The target is fungal profilin.

Target sequence: MSWQAYVDNNLVGTGKISKAAILGLQGGVWAASSGYTISPEEQKALTAGYVNSDGVQANGVRLGGQKFFCLQANKESIYGKKGGDGVVTAKCIQCILVGEYAAPTQPGEATKVVEGLADYLRGVGY

Starting binder sequence: QQRREDEALIDIIEALLEIFSEEHDRIEAQGQGEKILEEIVAVKRRLQRYYEIVQRRLRRQEDQ

Structure prediction before any mutation:
């Protein structure tokens, strides 16, 4: 299955994720849903947040030109929220999954989708 | 009952984190208040730690 197929089928296709991307830990967008642009600056800030969360805590989680307040940041997950909308990110072995959700989707529904795919990818080495 | 309490804690912690994040941005925009910003960051980190604990507890219950 291609990286774009993971984005299209396992993230956006669930109906719980409005915009999704897969980012390489060494940089670069492996795949992204239509129109979802994550800038090199946003990619770098997110990856740095997994090493040390001070930046995302102070400046928010910035993805797709939007700022989400940092809801959670640890070595495996960084979550952001912006009112009823939000973003779930999960770090795998070689990549980071990014999934935005919008009201009325509940945060837990989006989290389950993104973390479920992350668990699978970690289990197969990615 | 424990599940309902954990769901309520999640909602309360999320609301507090949003309020403190908005307060942080407001004070930072004013250009003064470094000590206050440090205190807000410290409180947010404590709340985030507890949020992680409750969230993991809820996920274990959902996986059963």
């Amino acid at each position: 299955m291609s990286w774009q197929a993971y984005v299209d089928n396992n993230l956006v296709g669930t109906g719980k994720i409005s915009k999704a991307a897969i980012l390489g830990l060494q940089g670069g967008v492996w795949a992204a849903s239509s129109g979802y642009t994550i800038s090199p600056e946003e990619q770098k800030a997110l990856t740095a947040g997994y090493v040390n969360s001070d930046g995302v805590q102070a400046n928010g989680v910035r993805l797709g030109g939007q700022k989400f307040f940092c809801l959670q940041a640890n070595k495996e997950s960084i979550y952001g929220k912006k009112g009823g909308d939000g973003v779930v990110t999960a770090k795998c072995i070689q990549c980071i999954l990014v999934g935005e959700y919008a009201a009325p989707t509940q945060p837990g529904e989006a989290t389950k989708v993104v973390e479920g795919l992350a668990d699978y990818l970690r289990g197969v080495g990615y | 009952q424990q599940r309902r309490e954990d769901e309520a804690l999640i909602d309360i912690i999320e609301a507090l984190l949003e309020i403190f994040s908005e307060e942080h941005d407001r004070i930072e925009a004013q250009g003064q208040g470094e000590k206050i910003l440090e205190e807000i960051v410290a409180v947010k980190r404590r709340l985030q730690r507890y949020y992680e604990i409750v969230q993991r507890r809820l996920r274990r219950q959902e996986d059963q």

All structures and effects described here come from computation, and none was measured by experiment.

## Mutant 1

What do p.Gln48Tyr and p.Arg59Asn do to the starting binder?

Predicted binding is weaker, and the mutant cannot be placed reliably. Binder Gln48, in helix 2, hydrogen-bonds to profilin's Gln57 and Cys70 backbone and rests against its Leu71, whereas binder Arg59 only grazes the target. A rigid ring may fit poorly at 48. The starting binder remains the working design.

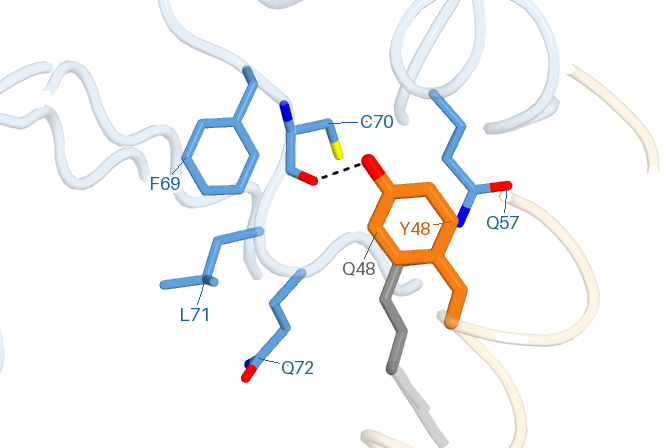
Replacement p.Gln48Tyr near target Gln57, Phe69, Cys70, Leu71 and Gln72, with the old side chain gray, the new one orange and target residues blue. Here and below, any dashes link polar atoms that lie close in one sampled model; the description keeps to bonds found in a majority of the models.

## Mutant 2

How does the binder fare with p.Val41Leu and p.Tyr51Trp?

It outperforms the start in silico and becomes the working design. In helix 2, Leu41 reaches target Ala58, where valine had no lasting contact. Trp51 keeps tyrosine's contacts with target Leu71 and Gln72 and adds Tyr79. The extra nonpolar surface plausibly outweighs contacts lost by binder Leu17 and Glu52, though either replacement could be responsible.

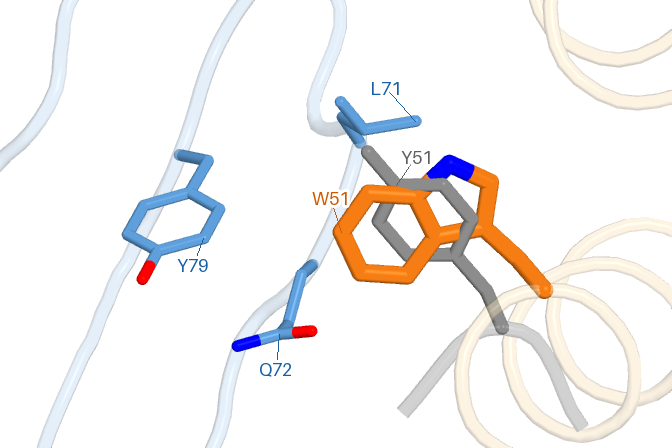
Replacement p.Tyr51Trp beside target Leu71, Gln72 and Tyr79.

## Mutant 3

What follows from p.Asp25Asn with p.Gln48Ile?

Predicted binding is much weaker, with no dependable placement. Binder Asp25, in helix 1, forms a salt bridge with target Lys67 that neutral asparagine cannot reproduce. Isoleucine also lacks Gln48's hydrogen-bonding groups, so either loss might matter.

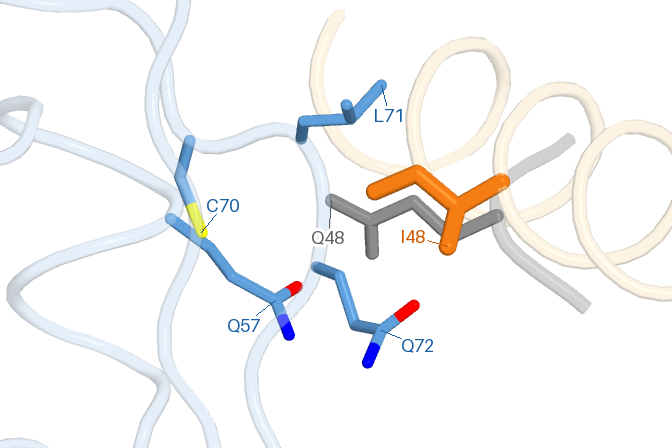
Replacement p.Gln48Ile beside target Gln57, Cys70, Leu71 and Gln72.

## Mutant 4

And p.Asp25Glu with p.Gln48Ala?

This pair is computed to be strongly unfavorable, and its position on profilin is uncertain. Glutamate keeps the charge facing target Lys67 but is one carbon longer, while alanine cannot make Gln48's hydrogen bonds. Charge at binder position 25 is apparently not enough to sustain this combination.

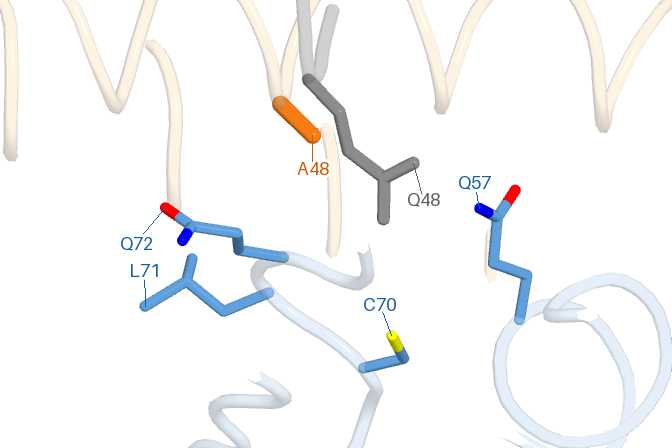
Replacement p.Gln48Ala beside target Gln57, Cys70, Leu71 and Gln72.

## Mutant 5

What happens with two aromatics, p.Glu14Tyr and p.Gln48Trp?

The mutant underperforms badly in silico and yields no trustworthy binding geometry. Binder Glu14, in helix 1, lies against target Leu71 and Lys81, and tyrosine removes its negative charge beside that lysine. Tryptophan may crowd position 48, as tyrosine may have done earlier.

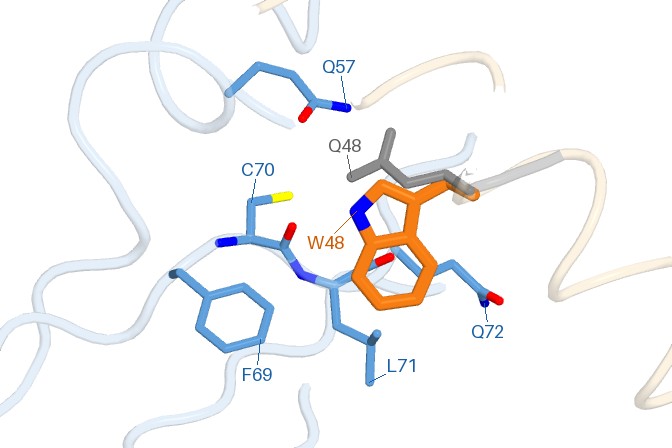
Replacement p.Gln48Trp, laid onto the earlier design's pose, with target Gln57, Phe69, Cys70, Leu71 and Gln72.

## Mutant 6

What is the effect of p.Leu17Phe and p.Gln48Asp?

They are predicted to impair binding severely, leaving the pose in doubt. Binder Leu17 sits against target Phe69, where a ring might be too bulky. Aspartate at 48 would put a charge near target Leu71, and burying it could be costly.

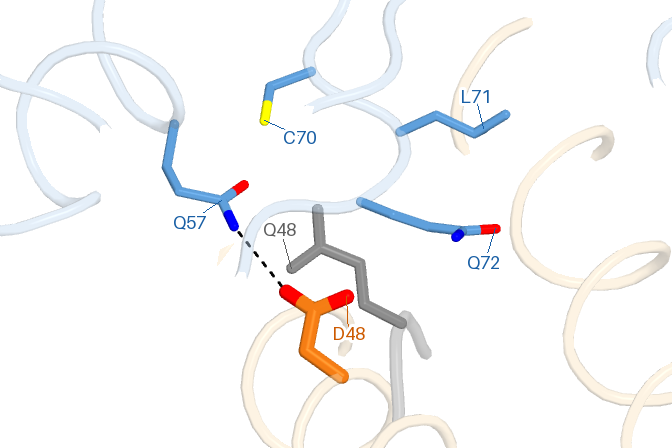
Replacement p.Gln48Asp beside target Gln57, Cys70, Leu71 and Gln72.

## Mutant 7

How does p.Gln48Ile behave alongside p.Glu52Thr?

Predicted binding is essentially unchanged, and the working design stays. Ile48 trades glutamine's hydrogen bonds for packing against target Gln57, Cys70 and Leu71, while binder Arg45 gains a hydrogen bond to Gln57. Thr52 gives up only faint contacts with target Gln72 and Asn74. Since isoleucine is tolerated here, Asn25 becomes the likelier problem in mutant 3.

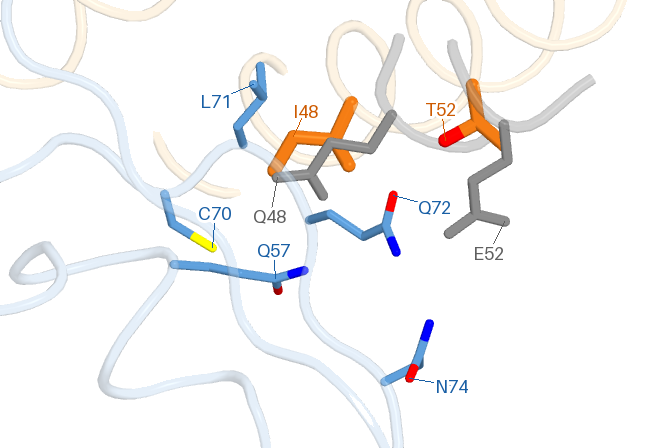
Replacements p.Gln48Ile and p.Glu52Thr with target Gln57, Cys70, Leu71, Gln72 and Asn74.

## Mutant 8

What comes of p.His24Tyr and p.Gln48Ser?

They are predicted to boost binding greatly, and both enter the working design. Tyr24, in helix 1, still leans on target Ala58 but lacks histidine's hydrogen bond to its backbone. Ser48 keeps the bond to target Gln57 and bonds to the backbone of Leu71 instead of Cys70.

Binder Leu17, Lys44 and Glu52 gain packing on target Leu71, Gln57 and Gln72, respectively, while binder Ser21 leaves target Phe69. A small polar residue at 48 may let the helices settle more snugly, but its share cannot be separated from Tyr24's.

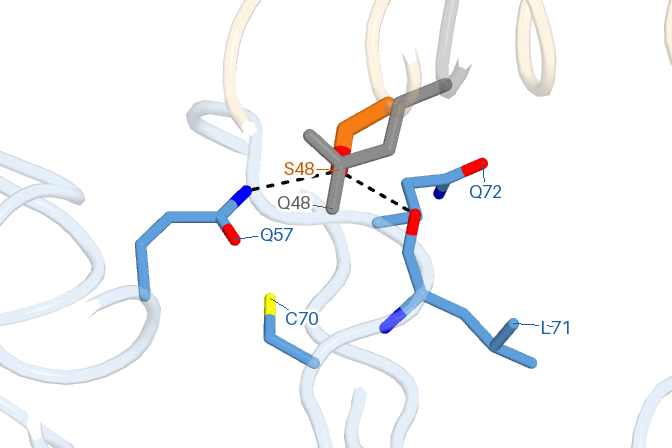
Replacement p.Gln48Ser beside target Gln57, Cys70, Leu71 and Gln72.

## Mutant 9

Where do p.Asp25Gln and p.Glu28Leu lead?

Predicted binding is far weaker, and no reliable pose emerges. Glutamine removes the binder's charge opposite target Lys67. Leucine replaces a glutamate that only brushes target Asn59, so the missing salt bridge seems the more probable cause.

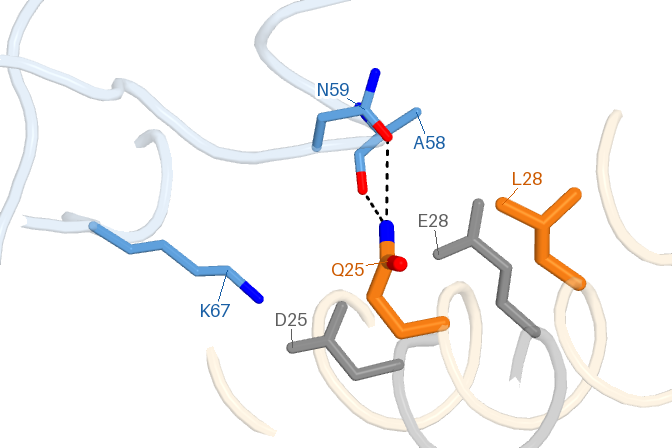
Replacements p.Asp25Gln and p.Glu28Leu with target Ala58, Asn59 and Lys67.

## Mutant 10

What about p.Glu28Lys with p.Ser48Thr?

The mutant underperforms the working design in silico, even though Lys28 gains a hydrogen bond to target Asn59. Thr48 still bonds to target Gln57 but merely packs against Leu71, losing serine's backbone bond, and binder Lys44 stops packing on Gln57. The added methyl may disturb the hydroxyl's placement, although the charge reversal at 28 could also contribute.

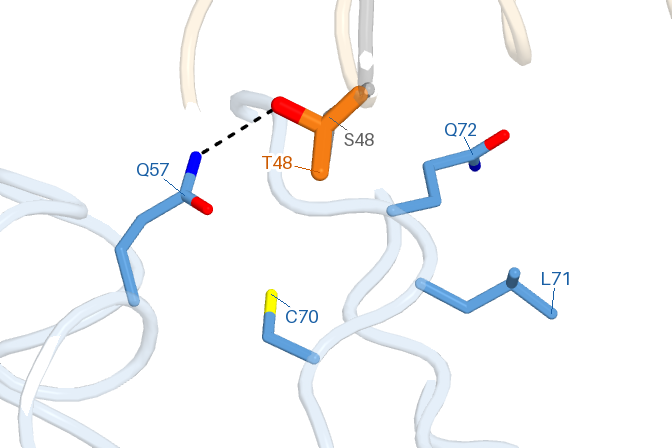
Replacement p.Ser48Thr beside target Gln57, Cys70, Leu71 and Gln72.

## Mutant 11

How do p.Leu41Phe and p.Arg56Phe compare with the working design?

They perform about equally in silico and are not kept. Phe41 adds target Asp54 to leucine's contacts with Gln57 and Ala58, while neither residue at binder position 56 engages profilin. Binder Glu28 and Lys44 gain hydrogen bonds, but Ser48 loses its bond to target Gln57 and Lys44 its packing there. These changes may cancel out.

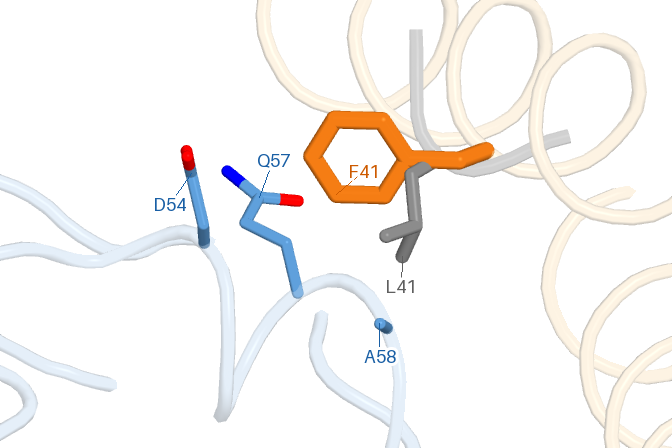
Replacement p.Leu41Phe beside target Asp54, Gln57 and Ala58.

## Mutant 12

What results from p.Leu41Gln and p.Lys44Ser?

The pair is predicted to diminish binding. Gln41 bonds to the backbone of target Asp54 but abandons leucine's packing on Gln57 and Ala58. Short Ser44 hardly reaches target Gln57, whose backbone lysine had bonded. Uncovering this target helix probably costs more than is recovered by new hydrogen bonds, including one from binder Ser21 to target Lys67.

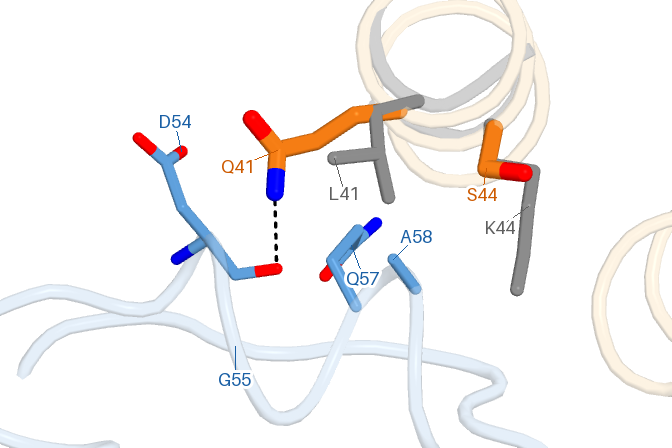
Replacements p.Leu41Gln and p.Lys44Ser with target Asp54, Gly55, Gln57 and Ala58.

## Mutant 13

What does p.Asp25Asn do when paired with p.Arg45Val?

The combination is computed to be highly unfavorable. Asn25 retains only a hydrogen bond to target Lys67. Val45 touches target Gln57 but cannot replace arginine's salt bridge to Asp54. With an ion pair gone from each binder helix, reduced electrostatic attraction is a likely explanation.

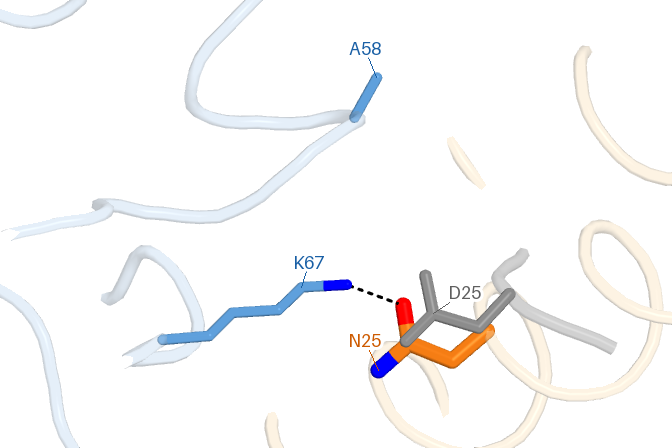
Replacement p.Asp25Asn beside target Ala58 and Lys67.

## Mutant 14

How do p.Leu41Met and p.Glu52Leu turn out?

Predicted binding is much weaker. Met41 covers target Asp54, Gln57 and Ala58, and binder Lys44 and Ser48 lose contacts with Gln57, much as in the neutral mutant 11. That points toward position 52, where glutamate now packs against target Gln72 and Asn74 and hydrogen-bonds to the latter. Leucine scarcely meets either amide.

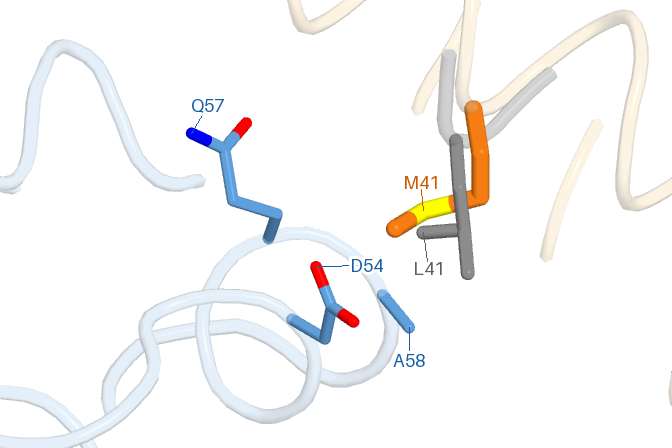
Replacement p.Leu41Met beside target Asp54, Gln57 and Ala58.

## Mutant 15

And if p.Glu52Leu accompanies p.Lys44Gly?

The mutant falls far behind in silico, and the binder shifts on profilin. Gly44 loses lysine's hold on target Gln57 and may loosen helix 2, while Leu52 again lacks the bond to target Asn74. Binder Glu14, Glu18 and Tyr24 slip off target Leu71, Phe69 and Ala58, respectively, and the new contacts elsewhere apparently do not compensate.

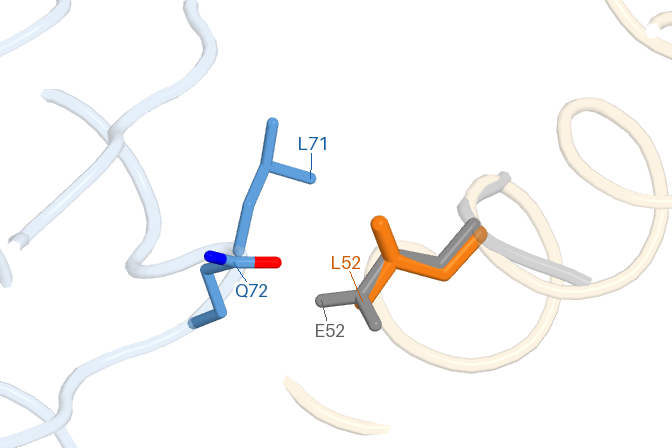
Replacement p.Glu52Leu near target Leu71 and Gln72, with the old binder laid onto the new pose.

## Mutant 16

What changes with p.Arg45Lys and p.Gln55Phe?

They are predicted to improve binding, and the mutant becomes the working design. Lys45 preserves the salt bridge to target Asp54 and also lies against Gln57. Where Gln55 had no stable contact, phenylalanine meets target Tyr79, Pro107 and Thr111, a patch well suited to a nonpolar ring. Binder Arg59 now rests on target Thr111, and binder Glu28 and Lys44 gain hydrogen bonds to target Asn59 and the Ala58 backbone, though Lys44 stops packing on Gln57.

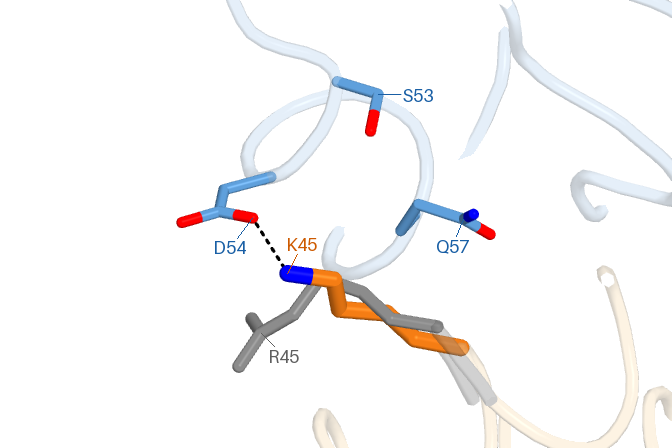
Replacement p.Arg45Lys beside target Ser53, Asp54 and Gln57.

## Mutant 17

What is the outcome of p.Leu17Met and p.Phe55Asn?

Predicted binding is weaker. Met17 retains leucine's contacts with target Phe69 and Leu71, but small, polar Asn55 leaves the Tyr79, Pro107 and Thr111 patch. Binder Glu28 and Arg59 lose their recent gains too. This supports a role for Phe55, without excluding a cost from methionine.

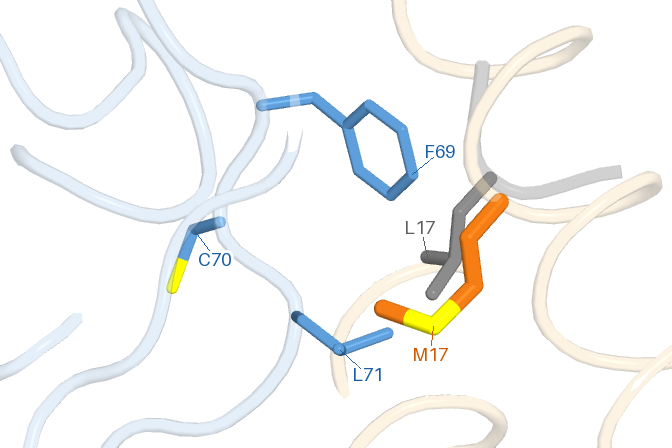
Replacement p.Leu17Met beside target Phe69, Cys70 and Leu71.

## Mutant 18

How does the binder respond to p.Tyr24Glu and p.Glu62Gly?

It underperforms by a wide margin in silico. Glu24 only skims target Gln57 and Ala58, losing tyrosine's packing, and binder Glu28 and Lys44 lose their bonds to target Asn59 and Ala58. Binder Glu62 had only slight contact with target Gly108, so exchanging a ring for a charge at 24 is the likelier cause.

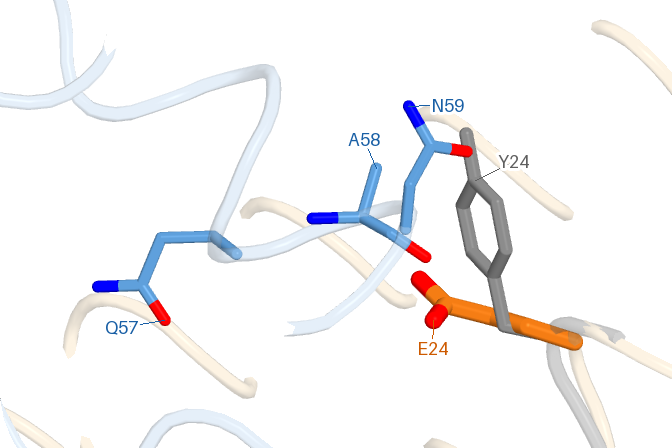
Replacement p.Tyr24Glu beside target Gln57, Ala58 and Asn59.

## The resulting design

Mutant 16 is the best overall, with a confidently modelled interface and far stronger predicted binding than the start. It carries p.His24Tyr, p.Val41Leu, p.Arg45Lys, p.Gln48Ser, p.Tyr51Trp and p.Gln55Phe.

Final sequence: QQRREDEALIDIIEALLEIFSEEYDRIEAQGQGEKILEEILAVKKRLSRYWEIVFRRLRRQEDQ

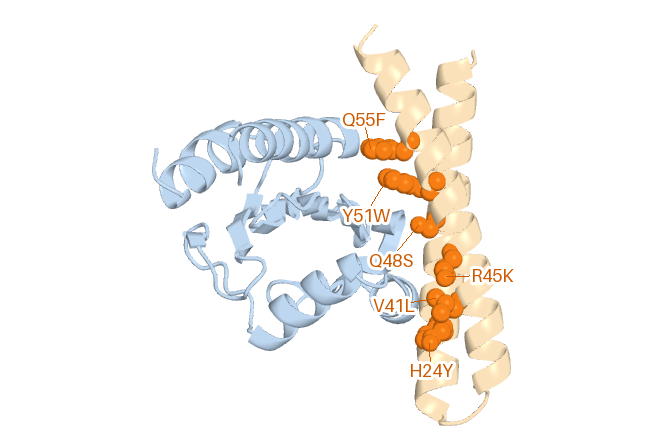
The final complex, with profilin pale blue, the binder pale orange and side chains that differ from the start as orange spheres.

## What does profilin want from a binder?

Replacements always came in pairs, so individual preferences are inferred. The predictions favor nonpolar cover from binder Leu17 on target Phe69 and Leu71, Tyr24 and Leu41 on Ala58, Trp51 on Leu71, Gln72 and Tyr79, and Phe55 on Tyr79, Pro107 and Thr111.

Around this, they favor complementary charges: binder Asp25 opposite target Lys67, Glu14 opposite Lys81, and lysine or arginine at 45 opposite Asp54. Hydrogen bonds complete the fit, from long binder Lys44 to the target's Gln57 and Ala58 backbone, small Ser48 to its Leu71 backbone, and Glu52 to its Asn74.

The predictions argue against replacing binder Asp25, even with glutamate, shortening Lys44, or putting an aromatic or acidic residue at 48. Leucine at 52, glutamate at 24 and asparagine at 55 likewise appear only in mutants with weaker predicted binding.